The target is the apoptosis regulator BAX-like protein from Unidentata.

Target sequence: MAAEGSGRNRPMAPVAIPGESSLSDSISCILRIGKALLWGFIKTLWQRYAACSPHPASLEQVGRDSIPGEQANGGDESDTAQVYSLKEHMFRILQELRNNADITRMAESVTSENPLHGLAKVSEEMFATGVNWGRIVVFFYFTYEVCRQCASSFFRDVMDWAMNFLRDRLALWIEQQGGWNAILNFFPSSE

Starting minibinder sequence: MKEELVREFRREVEEVAPESSSEFSLLIRGISIMPRLMRRVPPGENRLEVLLALIRVFPQFLPEN

A model of the two together, with the target as the first chain:
């Protein structure tokens, strides 16, 4: 019985494949939670502001495609609880922005003809000197405003771009902080 | 016009920086200022370039640590 034998004689091969797999698993978790957060954040804001602009059916379709098992009872319960807590915290941070609806007007500067170009340039400048949680929350809110203001034909492209940006520029930093839960140690000023 | 808006933004951020208790508080106040200034961008100006110039002001007022 030795089939599995003396137990721990064969640890994971630490060479390129297992190491890449371990890093990919950690980053994959960050991206999975980040996708759920981004979609959930945007959906909640859209519901709050629906009376101010047309509600495009395409955004709902993109949201469903972006969050598998998004049915009423479908999610992974452990991820669902974590995403809920993180989303609540991000909205608490965002409360300091609610009294200024002028972020809508900032997004107008990027959504005229090429929303992806504008979003990319703004995001690159936002993180040019580094990453922190406040900039990430602003990035999420700005992405929402771009989605809300752009033609529906761009909705999927904007969400895909934002997820790629998260993967390429933010995910490693988030991992270095200990994952998404580290945002819970970031407190805005008392409201 | 861009340079004037950038100077005004820098001045307003400098006015609120002493009252800000944290890096995030300053970021939020600056984000609240930027849209007011963007409303003053005249027709014919590149609005994206003005916005980018305002965003560049933030590194000057955020702690490096």
């Amino acid at each position: 019985m030795a089939a599995e034998g003396s137990g721990r004689n064969r640890p994971m091969a630490p060479v390129a494949i297992p190491g890449e797999s371990s890093l990919s698993d950690s980053i994959s978790c960050i991206l999975r939670i980040g996708k759920a957060l981004l979609w959930g954040f945007i959906k909640t804001l859209w519901q709050r502001y629906a009376a101010c602009s047309p509600h495009p059916a395409s955004l709902e379709q993109v949201g469903r495609d972006s969050i598998p098992g998004e049915q009423a009872n479908g999610g992974d319960e452990s991820d669902t609880a974590q995403v809920y807590s993180l989303k609540e915290h991000m909205f608490r941070i965002l409360q300091e922005l609610r009294n200024n609806a002028d972020i809508t007007r900032m997004a107008e500067s990027v959504t005229s003809e090429n929303p992806l170009h504008g979003l990319a340039k703004v995001s690159e400048e936002m993180f040019a000197t580094g990453v922190n949680w406040g900039r990430i929350v602003v990035f999420f809110y700005f992405t929402y405003e771009v989605c809300r203001q752009c033609a529906s034909s761009f909705f999927r492209d904007v969400m895909d771009w934002a997820m790629n940006f998260l993967r390429d520029r933010l995910a490693l930093w988030i991992e270095q902080q200990g994952g998404w839960n580290a945002i819970l140690n970031f407190f805005p000023s008392s409201e | 016009m861009k340079e004037e808006l950038v100077r005004e933004f820098r001045r307003e951020v400098e006015e609120v920086a002493p009252e800000s208790s944290s890096e995030f508080s300053l970021l939020i106040r600056g984000i609240s200022i930027m849209p007011r200034l963007m409303r003053r961008v005249p027709p014919g100006e590149n609005r994206l370039e003005v916005l980018l110039a305002l965003i560049r002001v933030f590194p000057q007022f955020l702690p490096e640590n």

All structures and outcomes here come from computed predictions, not from measurements of binding.

Would swapping the starting design for the I55V candidate improve binding to the target?

Prediction: No, it is a setback. In the starting design, Ile55 on the binder's third helix rests against the target's Val122 and Glu125. Valine is one carbon shorter and may not reach far enough, though the candidate has no reliable bound structure to confirm this. The starting design remains the parent, the best design so far, on which each new candidate is built.

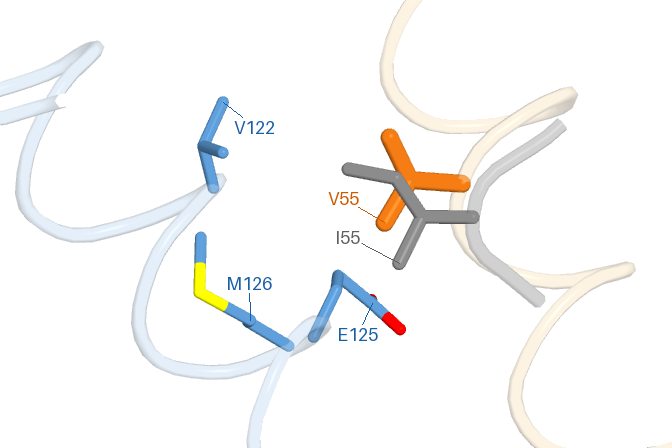
I55V beside target Val122, Glu125 and Met126, with the old side chain in gray, the new one in orange and the target's residues in blue. In every panel, a dashed line is a polar contact in that particular model; some don't hold up in repeat predictions, and the text doesn't count them.

How does F24L+I28L look for binding?

Prediction: Poor; binding deteriorates. Both positions lie on the binder's second helix. Phe24 spreads across the target's Ile93, Glu96, Gly134, Phe186 and Pro188, while Ile28 meets Glu96 and Leu97. Leucine may cover less of that surface than an aromatic ring, but the candidate cannot be placed with confidence, and neither mutation can be blamed individually. The parent stays.

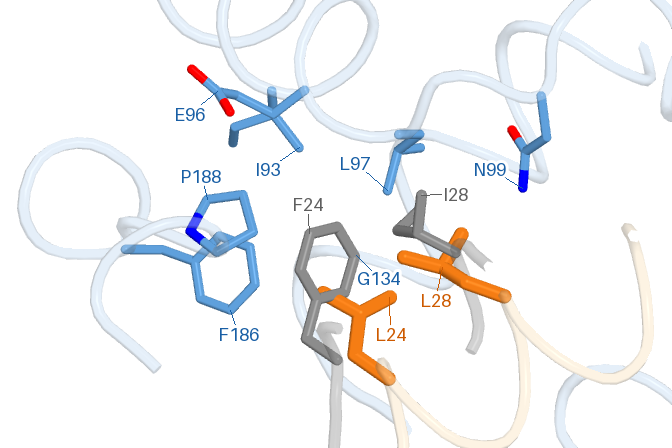
F24L+I28L near target Ile93, Glu96, Leu97, Gly134 and Phe186.

How does S21Y+L27F+I28M+R56H fare against the target compared with the parent?

Prediction: It fares worse. In the parent, loop residue Ser21 hydrogen-bonds to the target's Ser189, Leu27 lies against target Gly134, Arg135 and Val138, and Ile28 against Glu96 and Leu97. On the third helix, binder Arg56 forms a salt bridge with target Glu125, which the shorter, mostly neutral histidine would struggle to keep. The new rings might also crowd the interface. With no dependable model of the complex, the cause stays open, and the candidate is dropped.

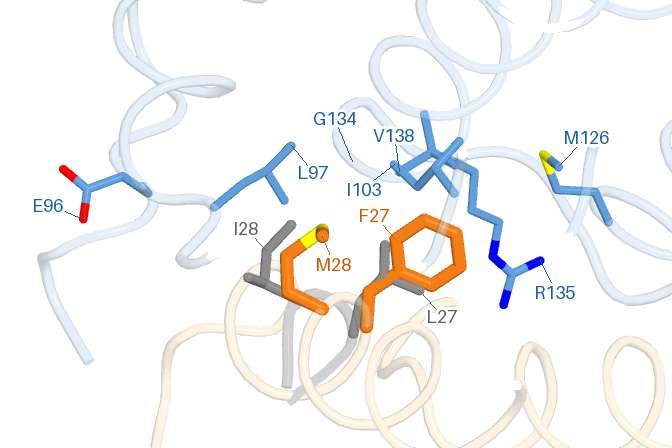
L27F+I28M near target Glu96, Leu97, Gly134, Arg135 and Val138.

Does S32R leave the binder holding the target better or worse than the parent?

Prediction: Worse. Ser32, on the binder's second helix, sits against the target's Asn100. Arginine is much longer and positively charged, so it may not suit a spot where serine fits, although no convincing binding mode emerges to show a clash. Serine is kept.

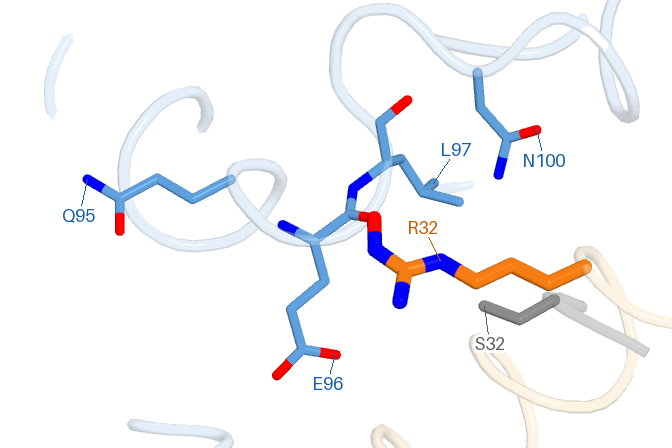
S32R beside target Gln95, Glu96, Leu97 and Asn100.

Would replacing the parent with F24M+I33V improve binding?

Prediction: No, a setback, and the candidate's position on the target is uncertain. Binder Ile33 has no lasting contact with the target, whereas Phe24 covers the patch around target Ile93 and Phe186. Both candidates that remove this ring lose ground, suggesting that its broad, rigid face matters, though each carries a second mutation. The parent is unchanged.

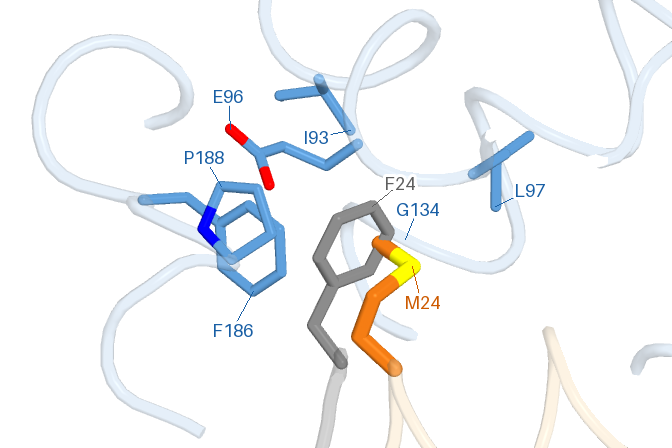
F24M among target Ile93, Glu96, Gly134, Phe186 and Pro188.

What is the outlook for binding with P59T?

Prediction: Very promising; binding improves greatly. Pro59, on the binder's third helix, touches only the target's loop residue Thr129. Threonine keeps that contact, reaches target Met126 and makes a backbone hydrogen bond to Thr129. Proline restricts the backbone and has no amide hydrogen, so replacing it may let this stretch settle against the loop. This candidate becomes the parent.

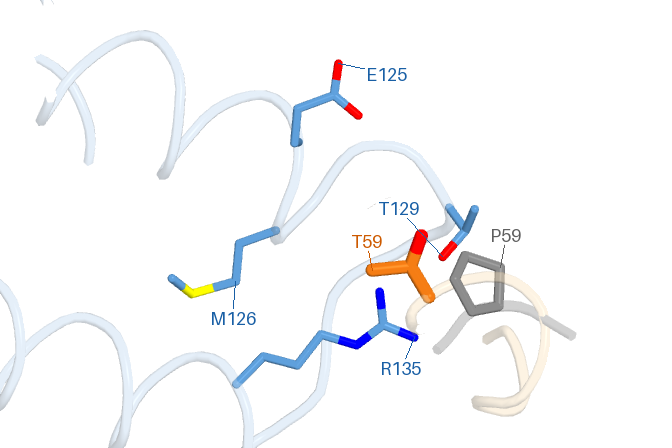
P59T beside target Glu125, Met126, Thr129 and Arg135.

How does I55E compare with the parent?

Prediction: It fares far worse. The binder's Ile55 rests on target Val122 and Glu125. Glutamate would put a negative charge against a nonpolar side chain and next to another acid, a likely reason why no credible bound arrangement is found. Isoleucine stays.

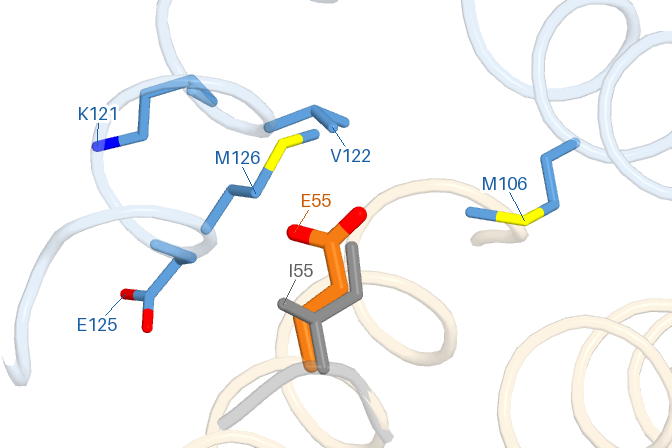
I55E laid onto the parent's pose, near target Val122, Glu125 and Met126.

Is binding better or worse with N65Q than with the parent?

Prediction: Neither; it looks about equal. Asn65, at the end of the binder's tail, hydrogen-bonds to the backbone of target Val131. The longer glutamine finds no stable partner, which suggests that this bond contributes little here. The mutation is not adopted.

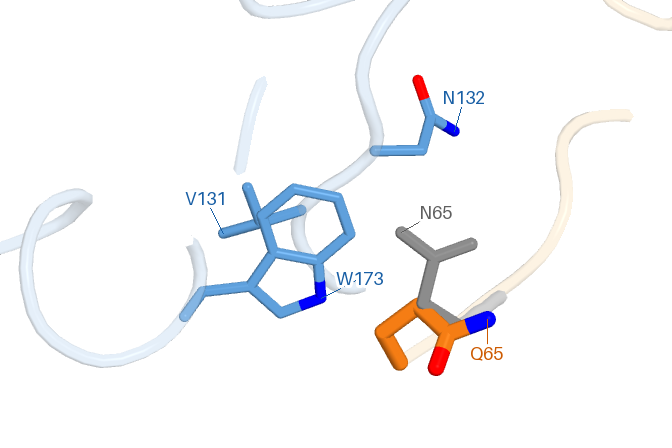
N65Q near target Val131, Asn132 and Trp173.

Would exchanging the parent for M38F+L62F+E64P+N65Q improve binding?

Prediction: Yes, an improvement. On the binder's second helix, Met38 only grazes target Ser109, whereas Phe38 lies against Met106, a good nonpolar partner for a ring. In the tail, Leu62's packing against target Arg135 gives way to backbone hydrogen bonds from Phe62 to Asn132 and Arg135. Glu64 hardly reaches target Thr129, but Pro64 rests on Thr129 and Gly130. Gln65 now bonds backbone to backbone with target Val131 and touches Trp173.

Proline may stiffen the tail in a shape that suits the target's loop. N65Q alone makes no clear difference, so the gain probably needs at least one of the other mutations. All four are carried forward.

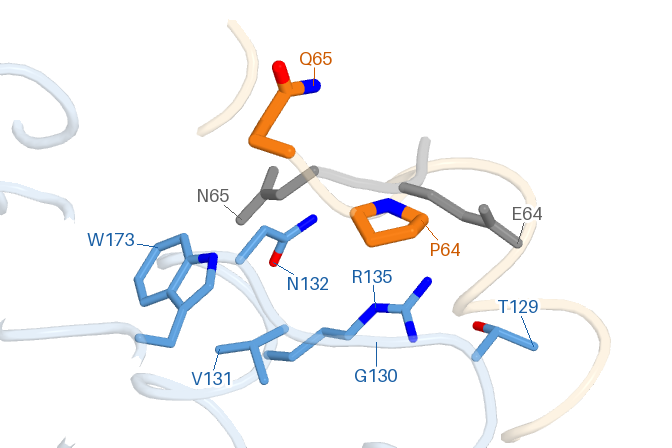
E64P+N65Q along target Thr129, Gly130, Val131, Asn132 and Trp173.

How does binding look with E23D+F38L+L52A+I55F?

Prediction: Very poor; it deteriorates sharply. Three binder side chains shrink. Asp23 loses Glu23's contact with target Phe186, and Leu38 gives up Met106 and merely brushes Ser109. On the third helix, Leu52 spans target Lys121, Val122 and Glu125, while alanine keeps only Lys121. Binder Phe55, meanwhile, trades target Glu125 for Met106. The lost packing could explain the decline, as could the bulk at position 55. The parent is retained.

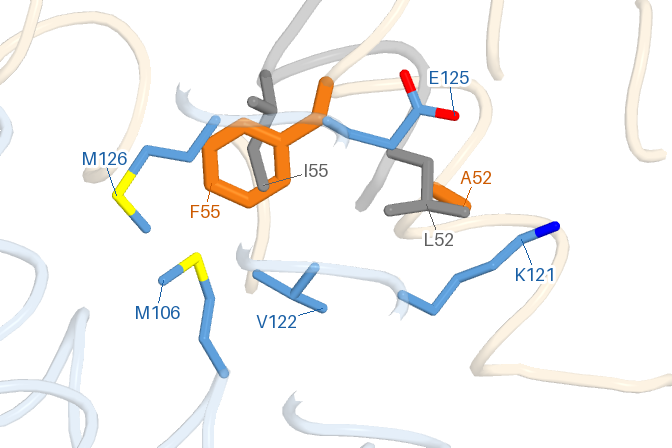
L52A+I55F facing target Met106, Lys121, Val122, Glu125 and Met126.

How does the I55Y candidate fare relative to the parent?

Prediction: It fares much worse. Binder Ile55 now contacts target Val122, Glu125 and Met126. Tyrosine leaves Glu125 and extends to Met106, Val138 and Phe142, while binder Ile31 loses its own contact with Val138. The large ring may displace its neighbor and bury a hydroxyl among nonpolar residues, so touching more of the target need not mean fitting it better. The mutation is discarded.

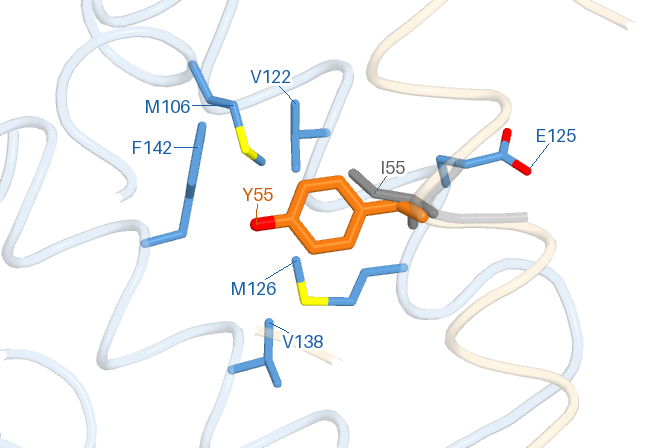
I55Y among target Met106, Val122, Met126, Val138 and Phe142.

Does E23M+P35R+L52H+P63A bind the target better or worse than the parent?

Prediction: Far worse, with no trustworthy bound structure. In the parent, Glu23 touches target Phe186, Pro35 on the second helix meets Ile103, Leu52 covers Lys121, Val122 and Glu125, and Pro63 in the tail makes a backbone hydrogen bond to Asn132. Arginine and histidine bring polar groups toward nonpolar partners, and alanine may loosen the tail, but their effects cannot be separated. The parent stands.

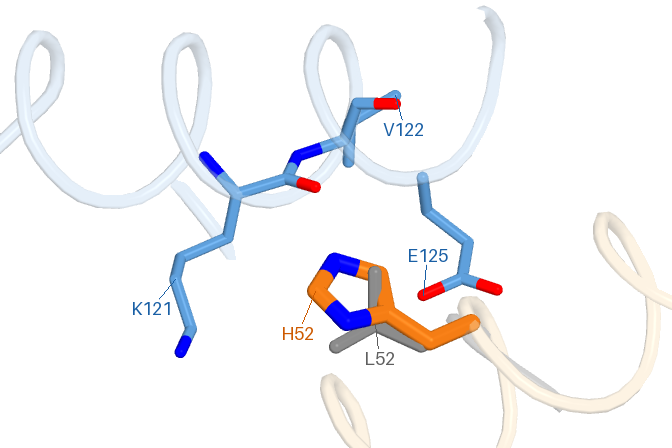
L52H laid onto the parent's pose, beside target Lys121, Val122 and Glu125.

Would moving from the parent to I28V+P35G improve binding?

Prediction: Yes, an improvement. Binder Ile28 contacts target Glu96, Leu97 and Asn100, and valine keeps only Asn100. Gly35 gives up proline's contact with target Ile103 and just skims Asp102 and Met106, while binder Phe38 gains Arg105. Since most of these changes are losses, the contacts do not explain the result. Removing a proline from within the second helix may relieve strain, but neither mutation is tested alone. Both enter the parent.

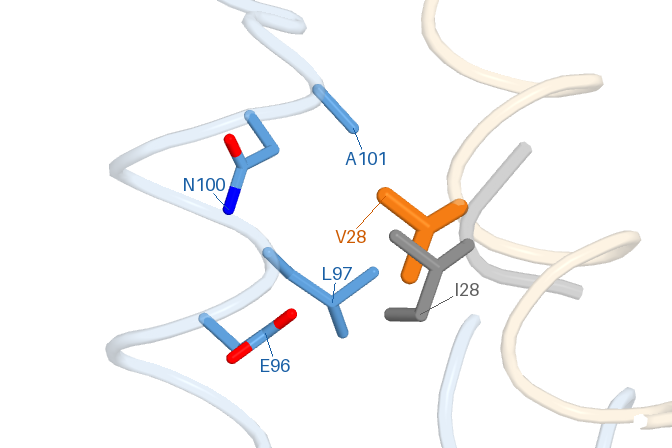
I28V near target Glu96, Leu97, Asn100 and Ala101.

How does G35V+L51I look for binding?

Prediction: Unremarkable, with binding about unchanged. Binder Val35 restores the contact with target Ile103 that glycine lacks. On the third helix, Leu51 touches target Met106, Val122 and Phe142, whereas isoleucine, which branches closer to the backbone, keeps only Met106. The gain and loss may cancel, or both may matter little. The parent is not replaced.

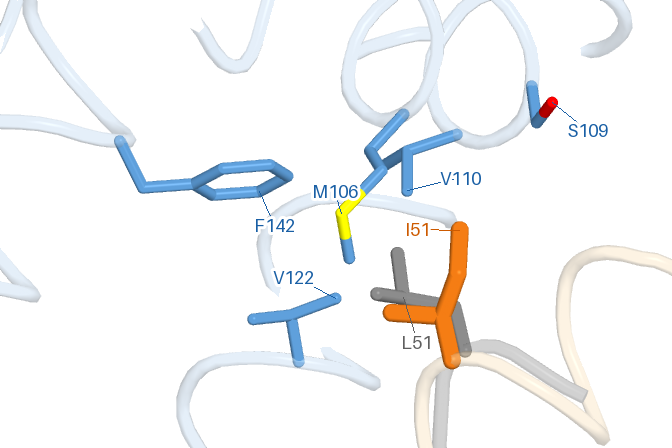
L51I near target Met106, Val122 and Phe142.

Compared with the parent, how does L51I+I55L fare against the target?

Prediction: It fares better. Binder Ile51 again keeps only target Met106, and Leu55 keeps Val122 while releasing Ile55's contacts with Glu125 and Met126. Elsewhere, binder Ile31 and Phe58 both gain contact with target Val138. The pair preserves size and nonpolar character, so the change in branching may let the helices seat better. L51I brings no clear gain alongside G35V, which hints at a role for I55L without isolating it. Both mutations are kept.

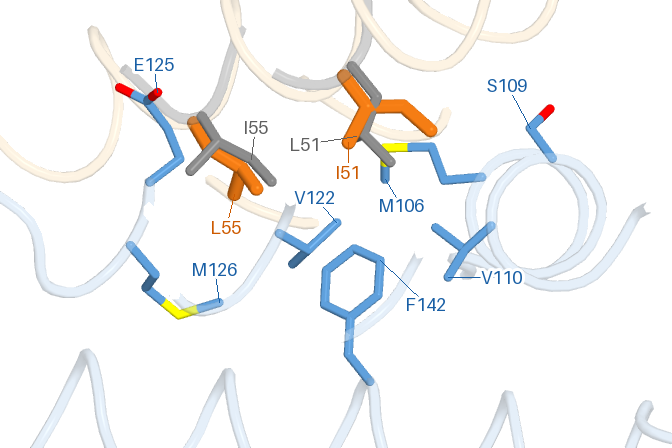
L51I+I55L facing target Met106, Val122, Glu125, Met126 and Phe142.

This candidate is the best overall, predicted to bind far better than the starting design and with a confidently modelled interface. It carries I28V+P35G+M38F+L51I+I55L+P59T+L62F+E64P+N65Q.

Final sequence: MKEELVREFRREVEEVAPESSSEFSLLVRGISIMGRLFRRVPPGENRLEVILALLRVFTQFFPPQ

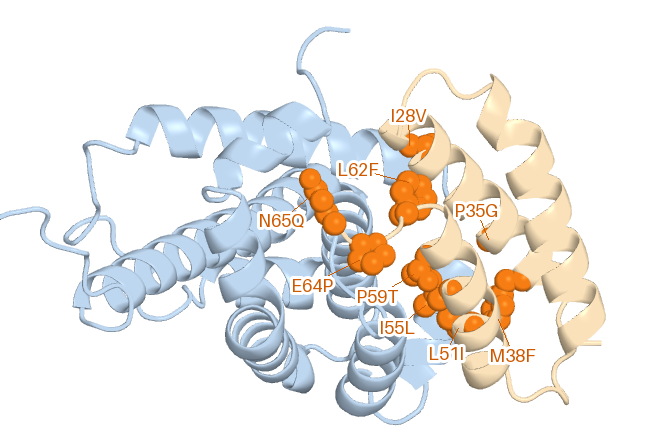
The final complex, with the target in pale blue, the binder in pale orange and side chains that differ from the start as orange spheres.

For this target, the predictions favor two helices presenting well-fitted nonpolar side chains. On the binder's second helix, Phe24 covers target Ile93, Glu96 and Phe187, Leu27 and Ile31 meet Val138, and Met34 and Phe38 meet Met106. On the third, Ile51 also contacts target Met106, Leu52 and Leu55 cover Val122, and Phe58 reaches Val138. Position 55 appears especially selective, favoring leucine or isoleucine over smaller, acidic or aromatic residues.

Around this core, the predictions favor threonine over proline at binder position 59, the clearest single gain, and a tail whose backbone hydrogen-bonds to target Val131, Asn132 and Arg135. Binder Arg39 and Arg56 form modelled salt bridges with target Asp102 and Glu125. Small residues appear to suit binder positions 28, 32 and 35. The predictions argue against arginine at 32 and, less firmly because other mutations accompany them, against removing the rings at 24 and 38 or replacing Leu52 with a small or polar residue.